# Reading a Nanobody Interface on a DUF4252 Domain

How does a small antibody domain hold on to a surface built mostly from helices, rich in lysine and leucine? Our target is a DUF4252 domain-containing protein from Flavobacteriaceae, and our binder is a nanobody, a single domain that reaches out with three loops, CDR1, CDR2 and CDR3. The structures and the binding effects described here are all computed predictions; none has been measured.

The target sequence, numbered from its first residue: MKKIISLIAILFITINTTAQIKEVSIDSKKNTKKTVRISNINLLGNLIGQLNKESNKDFYSMSYKDFKNTDQSDIKTFAIGNKETVKQYRDIMLTMILNKTNEKTIELEGNTISFKRKSNSIETLITNKDGKTSKMKWITKKHINILFPANKLN

The starting nanobody, numbered the same way: QVQLVESGGGLVQTGDSLRLSCAASGRTFSIDVMGWFRQAPGKERELVAAIFQLSGSTYYADFAKGRFTISRDNAKNMLYLRMSSLKPEDTAVYYCAADGTDSTSDTGDFFDYWGQGTQVTVSS

This is the structural model for those sequences.
């Protein structure tokens, strides 16, 4: 009885010591955390989009599930640029909806980004530097405002 | 929750300039996009110009490029449309419109808020 209680106390101390060692991990986390999620949209377990910012740099990227190659559960990411570029990127899509532009293509951080509009929705095709293509799911004006929230982009 | 009131319309001659104003009131801090539309009798309402608060970007319809300038005074909650080299085909009711970042509609018009319009008539 007494030896079992001592063994449990020793095990509890060891577990707490491991948790204290993870405090060093927490300090590393503070120093190595590179990206912050600004916004995201998930529908039925699928990442429609996630706007990311580097913690220590004015640099943004978009993560998404590839809806072109749906037999893979790959999350893809493309660079957008600084905050001003993100605001302009958002407004390209909103302008297409506003003025009923059907297609537009831009060059962005070494990728070719092709937008298509149907009604108030935008489909995005991404061609990387290697010529490989991927696709975001269609997003509406409401989704664009959620993904690119004005109050966080100021 | 946002009210828009246009002013500055009237009768002018071909070649004249005119400045339209739109006063915004109410919950104006949520406004992100403002624009001008026009509608001539028997025609569909058409976009003239828009300005994005977040980026500062502007858009102009082809007929407006080089003749019209959209601008915004955030301190006064005013939207402007300066129109120059006016033509008879610019005759229309001009509407101010606004959209906020809190829009709830996925399938409605791009703009949630509309003014009542101001008449612009350009004579030969």
């Amino acid at each position: 009885m007494k030896k079992i209680i001592s063994l449990i106390a020793i095990l509890f101390i060891t577990i707490n010591t491991t948790a204290q060692i993870k405090e060093v991990s927490i300090d590393s986390k503070k120093n190595t955390k590179k990206t912050v999620r600004i916004s995201n949209i998930n529908l039925l377990g699928n990442l429609i989009g996630q706007l990311n910012k580097e913690s220590n740099k004015d640099f943004y990227s978009m993560s998404y599930k590839d809806f072109k190659n749906t037999d893979q559960s790959d999350i893809k990411t493309f660079a957008i640029g600084n905050k001003e570029t993100v605001k302009q990127y958002r407004d390209i899509m909103l302008t297409m909806i506003l003025n009923k532009t059907n297609e537009k293509t831009i060059e962005l951080e070494g990728n070719t980004i092709s937008f298509k509009r149907k009604s108030n929705s935008i489909e995005t095709l991404i061609t990387n530097k290697d010529g490989k293509t991927s696709k975001m799911k269609w997003i509406t004006k409401k989704h664009i405002n959620i993904l690119f929230p004005a109050n966080k982009l100021n | 929750q946002v009210q828009l009131v246009e002013s500055g319309g009237g009768l002018v001659q071909t070649g004249d300039s005119l400045r339209l104003s739109c006063a915004a009131s109410g919950r104006t801090f949520s406004i992100d996009v403002m624009g001008w539309f026009r509608q001539a009798p028997g025609k569909e309402r058409e976009l003239v110009a828009a300005i994005f608060q977040l980026s500062g970007s502007t858009y102009y319809a082809d007929f407006a490029k080089g003749r019209f300038t959209i601008s915004r005074d955030n301190a006064k909650n005013m939207l402007y449309l300066r129109m120059s080299s006016l033509k008879p085909e610019d005759t229309a009711v001009y509407y101010c419109a606004a959209d906020g970042t809190d829009s709830t509609s996925d399938t409605g018009d791009f703009f949630d808020y509309w003014g009542q319009g101001t008449q612009v008539t350009v004579s030969s």

How does this starting design sit? In the model, CDR2 lies along one target helix, with binder Phe52 against target Asp91 and Leu94, and binder Leu54 in a patch formed by Lys87, Arg90, Ala150, Leu153 and Asn154. CDR1 offers Asp32, which forms a salt bridge with target Arg90. CDR3 covers the other side: its Asp99 pairs with target Lys141, while Phe110 rests on Leu94, Ile97, Leu98 and Lys141. Binder Leu47, from the framework, and Phe111 also touch Leu98.

## CDR2 along the Asp91–Leu94 helix

What happens if two aromatic residues of CDR2 become polar and one in CDR3 shrinks, through F52K, Y59Q and F111V? Predicted binding is far weaker than for the parent sequence, which stays as it is. In the parent, Phe52 lies against Asp91 and Leu94, Tyr59 against Asn99, and Phe111 against Leu98. The model of the variant is too uncertain to show what replaces these contacts. A likely reason is the loss of hydrophobic surface, though the three substitutions cannot be separated.

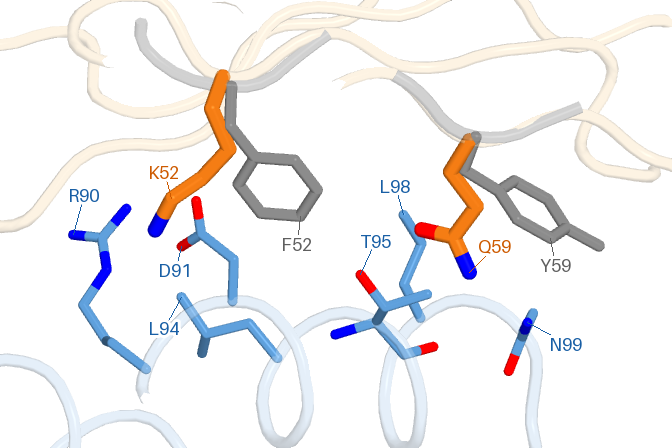
Binder substitutions F52K and Y59Q, old side chains in gray and new ones in orange, near target residues Arg90, Asp91, Leu94, Thr95, Leu98 and Asn99 in blue. Only one of the repeated predictions is pictured each time, with dashes for its possible hydrogen bonds; the discussion ignores those that don't recur across predictions.

Suppose position 52 stays hydrophobic but loses its ring: what do F52I, F29S in CDR1 and T104D in CDR3 do together? This step is predicted to strengthen binding, and all three substitutions are carried forward. Ile52 keeps the contacts with target Asp91 and Leu94. Asp104 forms a salt bridge with Lys142, which Thr104 only grazed, and binder Ser57 gains a hydrogen bond to Asp91, while Ser55 no longer rests on Lys87. Position 29 has no steady contact before or after. The new charge pairing may help, but the step does not isolate it.

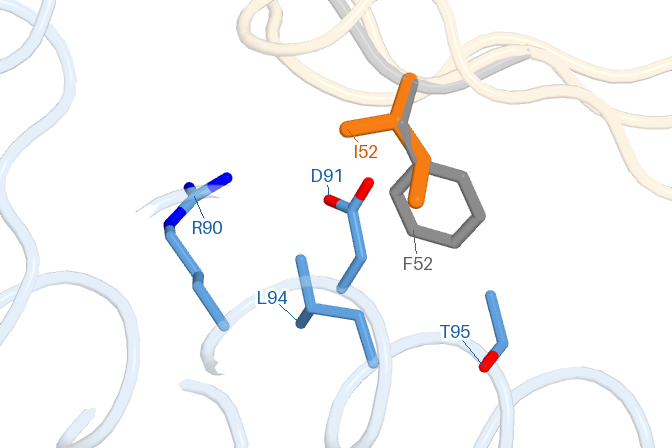
Binder substitution F52I beside target residues Arg90, Asp91, Leu94 and Thr95.

## CDR1 and CDR3 around Asn145

Can CDR1 give up a charge while CDR3 changes nearby, with D32N, T101L and S105N? Predicted affinity is higher than for the parent sequence, so these three substitutions also stay. Asn32 exchanges the salt bridge with target Arg90 for hydrogen bonds to Arg90 and Asn145. Leu101 keeps touching Asn145, adds Ala150, and its backbone hydrogen-bonds to Asn145. Asn105 now rests on Lys141, although Phe110 loses Leu94. The larger hydrophobic side chain at 101 plausibly contributes; how much each substitution adds remains unknown.

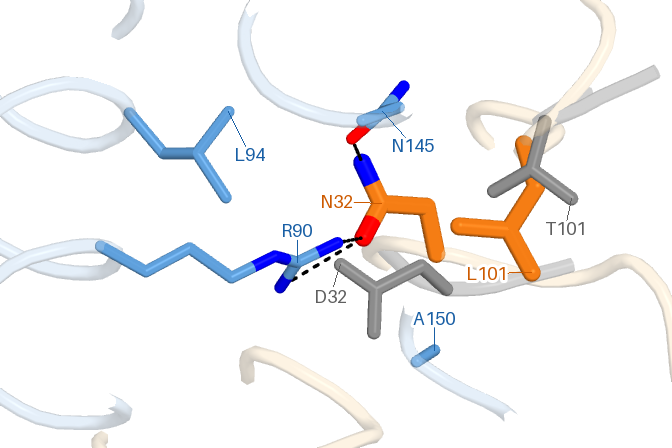
Binder substitutions D32N and T101L near target residues Arg90, Leu94, Asn145 and Ala150.

Next door in CDR3, what does a side chain add where there was none, in G100L? Predicted binding is stronger, and because this substitution is alone, the gain belongs to it. Leu100 joins the parent sequence. Yet the contacts hardly explain why: both glycine and leucine make only a marginal contact with target Asn145. An effect on the loop itself is possible, but the model's contacts do not show one.

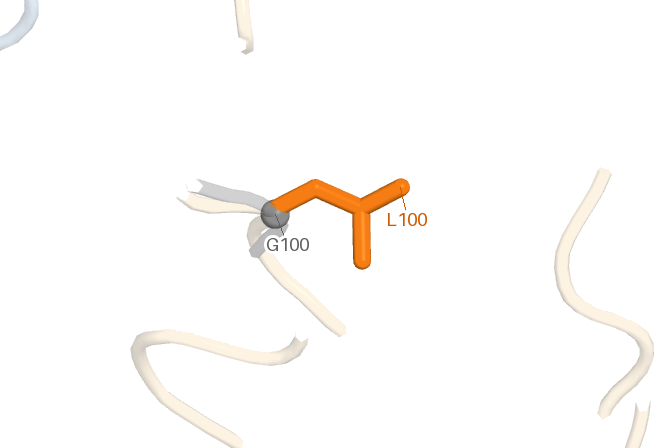
Binder substitution G100L in CDR3, with no target residue close enough to be drawn.

## Leu54 and its patch

How does the CDR2 contact surface respond to a ring at each of two positions, I52H and L54F, together with S103G in CDR3? The variant scores far below the parent sequence, which is retained. His52 actually gains hydrogen bonds to target Asp91 and Thr95, and touches Leu94 as well as Asp91. Phe54, however, keeps only Ala150 and Asn154, losing Lys87, Arg90 and Leu153. Gly103 gives up slight contacts with Lys141 and Lys142. Elsewhere, Tyr59 leaves Leu98 and Asp99 no longer lies against Lys141, while Asp106 gains contact with Lys142. Perhaps the bulkier ring at 54 fits the patch less well than leucine, and the new hydrogen bonds do not make up for it.

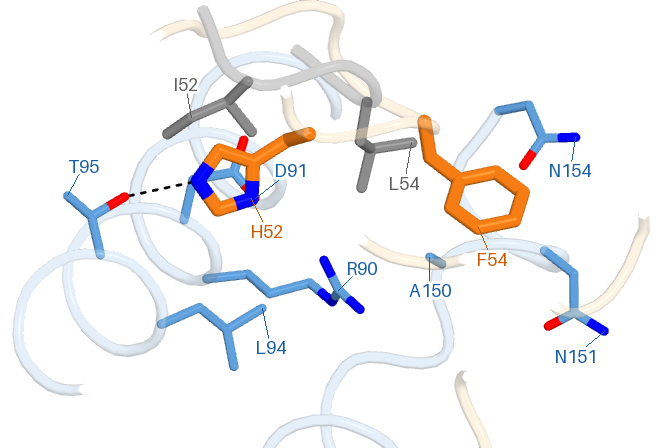
Binder substitutions I52H and L54F near target residues Arg90, Asp91, Leu94, Thr95, Ala150, Asn151 and Asn154.

Is any aliphatic side chain enough at 54, if L54I arrives with S55P in CDR2 and T107I in CDR3? Predicted affinity is much lower, and the parent sequence does not change. There, Leu54 touches Lys87, Arg90, Ala150, Leu153 and Asn154, and Ser55 hydrogen-bonds to Asp91; Thr107 has no steady target contact. No dependable arrangement emerges for the variant. One plausible cost is at 55, since proline has no hydroxyl to replace serine's, but the step cannot tell that apart from the change at 54.

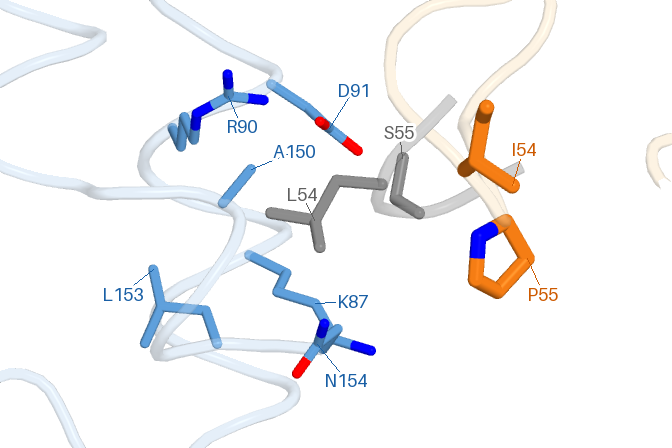
Binder substitutions L54I and S55P near target residues Lys87, Arg90, Asp91, Ala150, Leu153 and Asn154.

## CDR3 facing Lys141 and Lys142

How much does the salt bridge at 104 matter when D104G removes it? Predicted binding is essentially unchanged, so the parent sequence keeps Asp104. The link to target Lys142 disappears, leaving glycine with no steady contact, and Tyr59 loses its contact with Leu98. The inference is that this salt bridge adds little by itself, perhaps because the lysine can meet water instead. That also makes Asp104 a doubtful explanation for the earlier gain in which it took part.

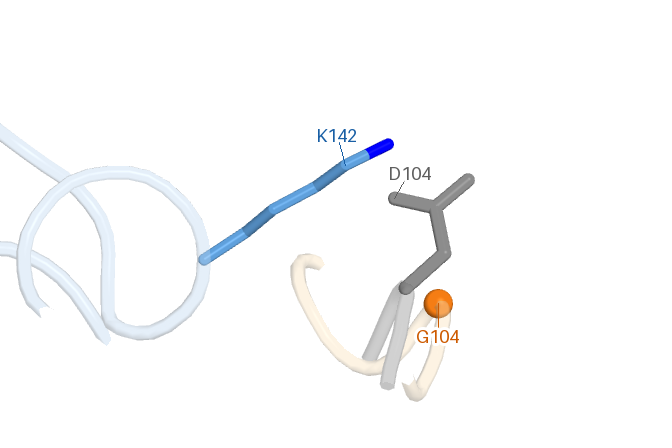
Binder substitution D104G near target residue Lys142.

Now consider the other acidic residue: does D99E, which keeps the charge and adds length, serve as well? It is predicted to weaken binding, and the parent sequence keeps Asp99. The result is instructive because Glu99 still pairs with target Lys141 and even gains a hydrogen bond to Asn145. Ser103 also picks up a hydrogen bond to Lys141, while Tyr59 loses Leu98. Counting polar contacts would suggest the opposite result. The longer side chain may fit this spot less comfortably, though the contacts do not prove it.

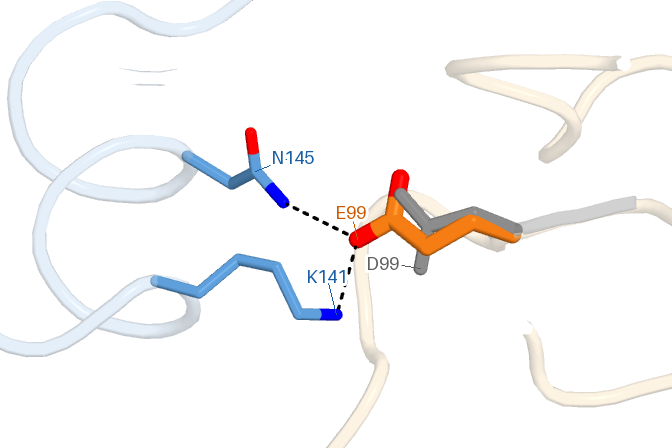
Binder substitution D99E near target residues Lys141 and Asn145.

Does the same lengthening matter at 104, in D104E? Predicted affinity is about the same, and the parent sequence stays put. Glu104 retains the salt bridge with target Lys142 and lies against it too, while Tyr59 again loses Leu98. Together with the glycine result, this suggests a tolerant position, where neither the acid's length nor its presence matters much.

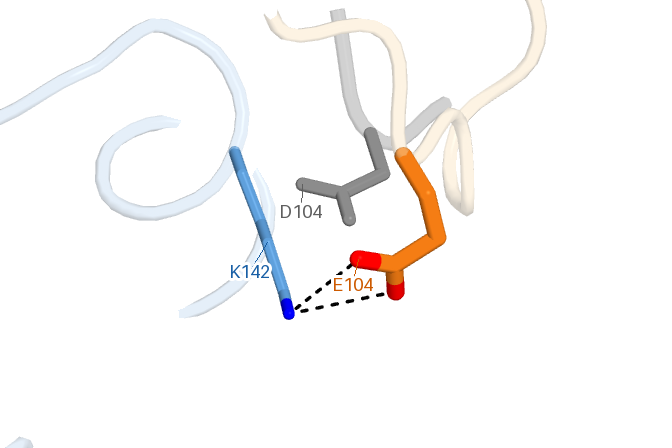
Binder substitution D104E near target residue Lys142.

What if CDR3 trades its acids and an aromatic ring at once, through D99Y, D106H and F110I? Predicted binding is reduced sharply, and none of the three is kept. In the parent sequence, Asp99 forms a salt bridge with target Lys141, and Phe110 covers Ile97, Leu98 and Lys141 while its backbone hydrogen-bonds to Lys141. Asp106 has no steady contact. The variant's placement on the target is unclear. Tyrosine cannot replace the negative charge at 99, which may explain part of the loss; the smaller side chain at 110 may matter as well.

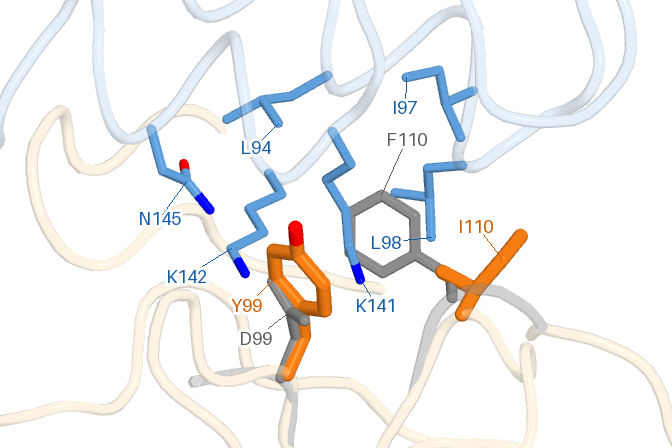
Binder substitutions D99Y and F110I near target residues Leu94, Ile97, Leu98, Lys141, Lys142 and Asn145.

## CDR1 and CDR2 around Arg90

Would an aromatic ring in CDR1 find a place on this helix, with N32F accompanied by L100N and D109W in CDR3? The variant scores far below the parent sequence, which is unchanged. Phe32 does find target Asp91, Leu94 and Thr95, but the hydrogen bonds to Arg90 and Asn145 are gone and the whole binder shifts. Leu47 loses Leu98, Ile52 loses Asp91, and Leu54 exchanges Arg90 for Gln88 and Asp91. Asp106 gains a hydrogen bond to Thr140. Positions 100 and 109 still make only marginal contacts. The bulky ring may displace its neighbors, although the other two substitutions could share the blame.

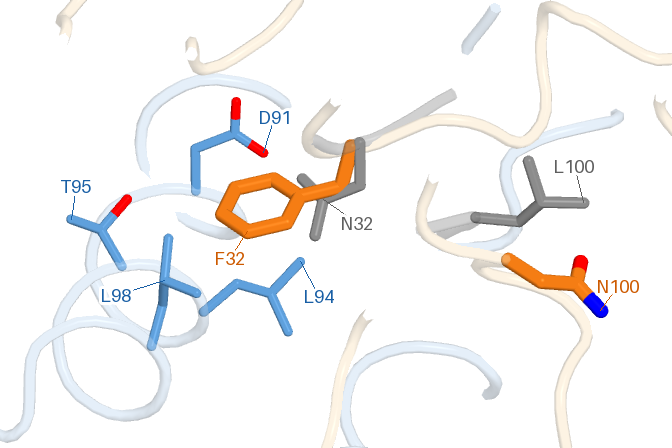
Binder substitutions N32F and L100N near target residues Asp91, Leu94, Thr95 and Leu98.

Can position 52 be trimmed slightly, as I52V, alongside S55H and D104V? Predicted binding is much weaker, and the parent sequence holds. Its Ile52 touches target Asp91, its Ser55 hydrogen-bonds to Asp91, and its Asp104 pairs with Lys142. The variant gives no trustworthy view of new contacts. Since glycine is tolerated at 104, losing that charge alone is unlikely to be the cause; the much bulkier histidine at 55 is one possible reason.

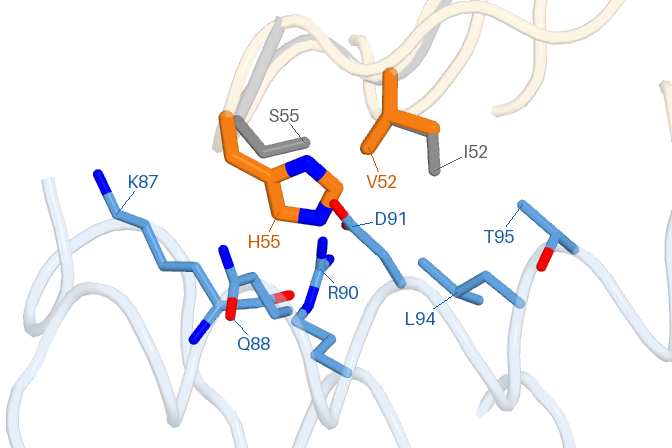
Binder substitutions I52V and S55H near target residues Lys87, Gln88, Arg90, Asp91, Leu94 and Thr95.

And if the ring returns to 52, as I52F, with L101V and D104T in CDR3? Predicted affinity is lower, a plain loss rather than a large one, and the parent sequence remains. Phe52 reaches more of the target, adding Leu94 and Thr95 to Asp91. But Val101 only brushes Asn145 and Ala150, without Leu101's backbone hydrogen bond, and Thr104 loses Lys142. Ser57 also loses Asp91, Tyr59 loses Leu98, and Asp99 no longer lies against Lys141. The shorter side chain at 101 may be part of the cost.

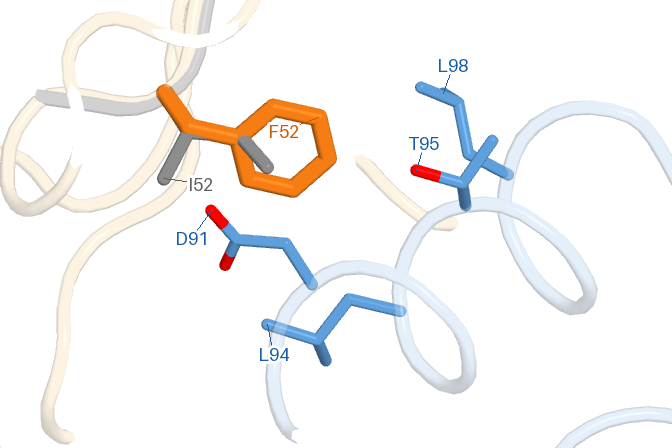
Binder substitution I52F near target residues Asp91, Leu94, Thr95 and Leu98.

What does a positive charge do in the leucine patch, when L54R comes with N32F and D106E? Predicted binding is reduced by a large margin, so the parent sequence stands. The model puts the binder elsewhere on the target: Arg54 forms a salt bridge with Asp71, and Phe32 lies against Leu43, Asn46 and Phe67. Position 106 has no steady contact either way. Arginine at 54 would bring positive charge near target Lys87 and Arg90, a plausible reason for the original placement to be lost.

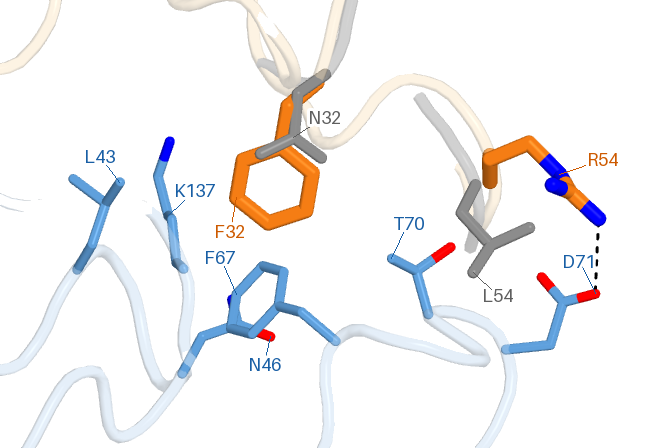
Binder substitutions L54R and N32F near target residues Leu43, Asn46, Phe67, Thr70, Asp71 and Lys137.

Finally, is leucine a fair stand-in for isoleucine, when I52L is joined by L100K and G108S in CDR3? The combination is predicted to weaken binding greatly, and the parent sequence is retained. Ile52 touches target Asp91 there, while Leu100 and Gly108 make only faint contacts with Asn145 and Asn120. With no reliable placement for the variant, the contacts do not explain the loss or say which substitution is responsible.

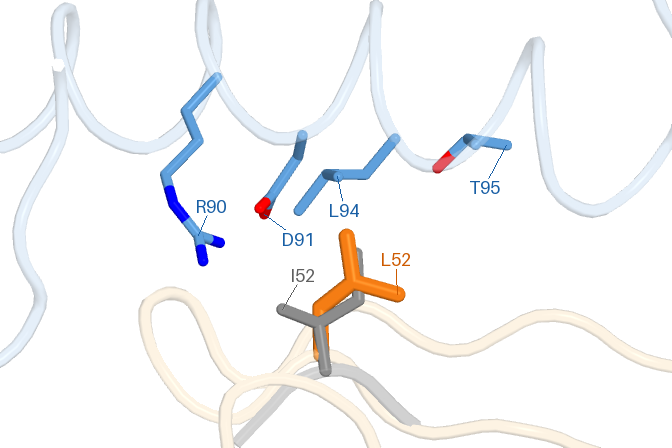
Binder substitution I52L near target residues Arg90, Asp91, Leu94 and Thr95.

## The complete interface

So which design stands at the end? It is the parent sequence carrying F29S, D32N, F52I, G100L, T101L, T104D and S105N, and its predicted binding is far stronger than the starting design's.

The final nanobody sequence: QVQLVESGGGLVQTGDSLRLSCAASGRTSSINVMGWFRQAPGKERELVAAIIQLSGSTYYADFAKGRFTISRDNAKNMLYLRMSSLKPEDTAVYYCAADLLDSDNDTGDFFDYWGQGTQVTVSS

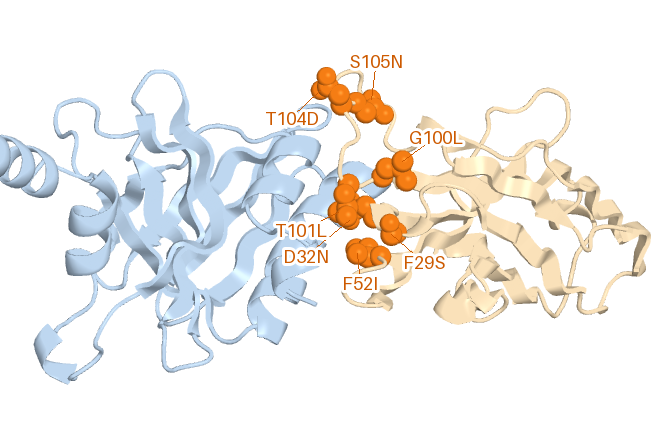
The whole final complex, with the target in pale blue, the binder in pale orange, and the side chains that differ from the start as orange spheres.

What, then, does this target want from a binder? The predictions favor a hydrophobic core with selective polar contacts around it. Leu54 fills the patch between Lys87 and Leu153; phenylalanine, isoleucine and arginine there all appear in much weaker variants, though never alone. Phe110, Phe111 and Leu47 cover the surface around Leu98, and the predictions give no encouragement to shrink either phenylalanine. At 52, isoleucine is the favored choice so far, but every alternative was tested in company.

Around that core, the predictions favor small polar residues at 32 and 55, where Asn32 meets Arg90 and Asn145 and Ser55 meets Asp91. Bulky replacements there accompany large losses. Asp99 suits Lys141, and here the evidence is cleaner: even glutamate, alone, is worse. At 104 an acid is optional, since glycine does about as well. Leucine at 100 helps by itself for reasons the contacts do not reveal, and leucine at 101 belongs to a favorable set. Above all, avoid judging a substitution by the contacts it gains: His52, Glu99 and Phe52 all gain some, in variants predicted to bind less well.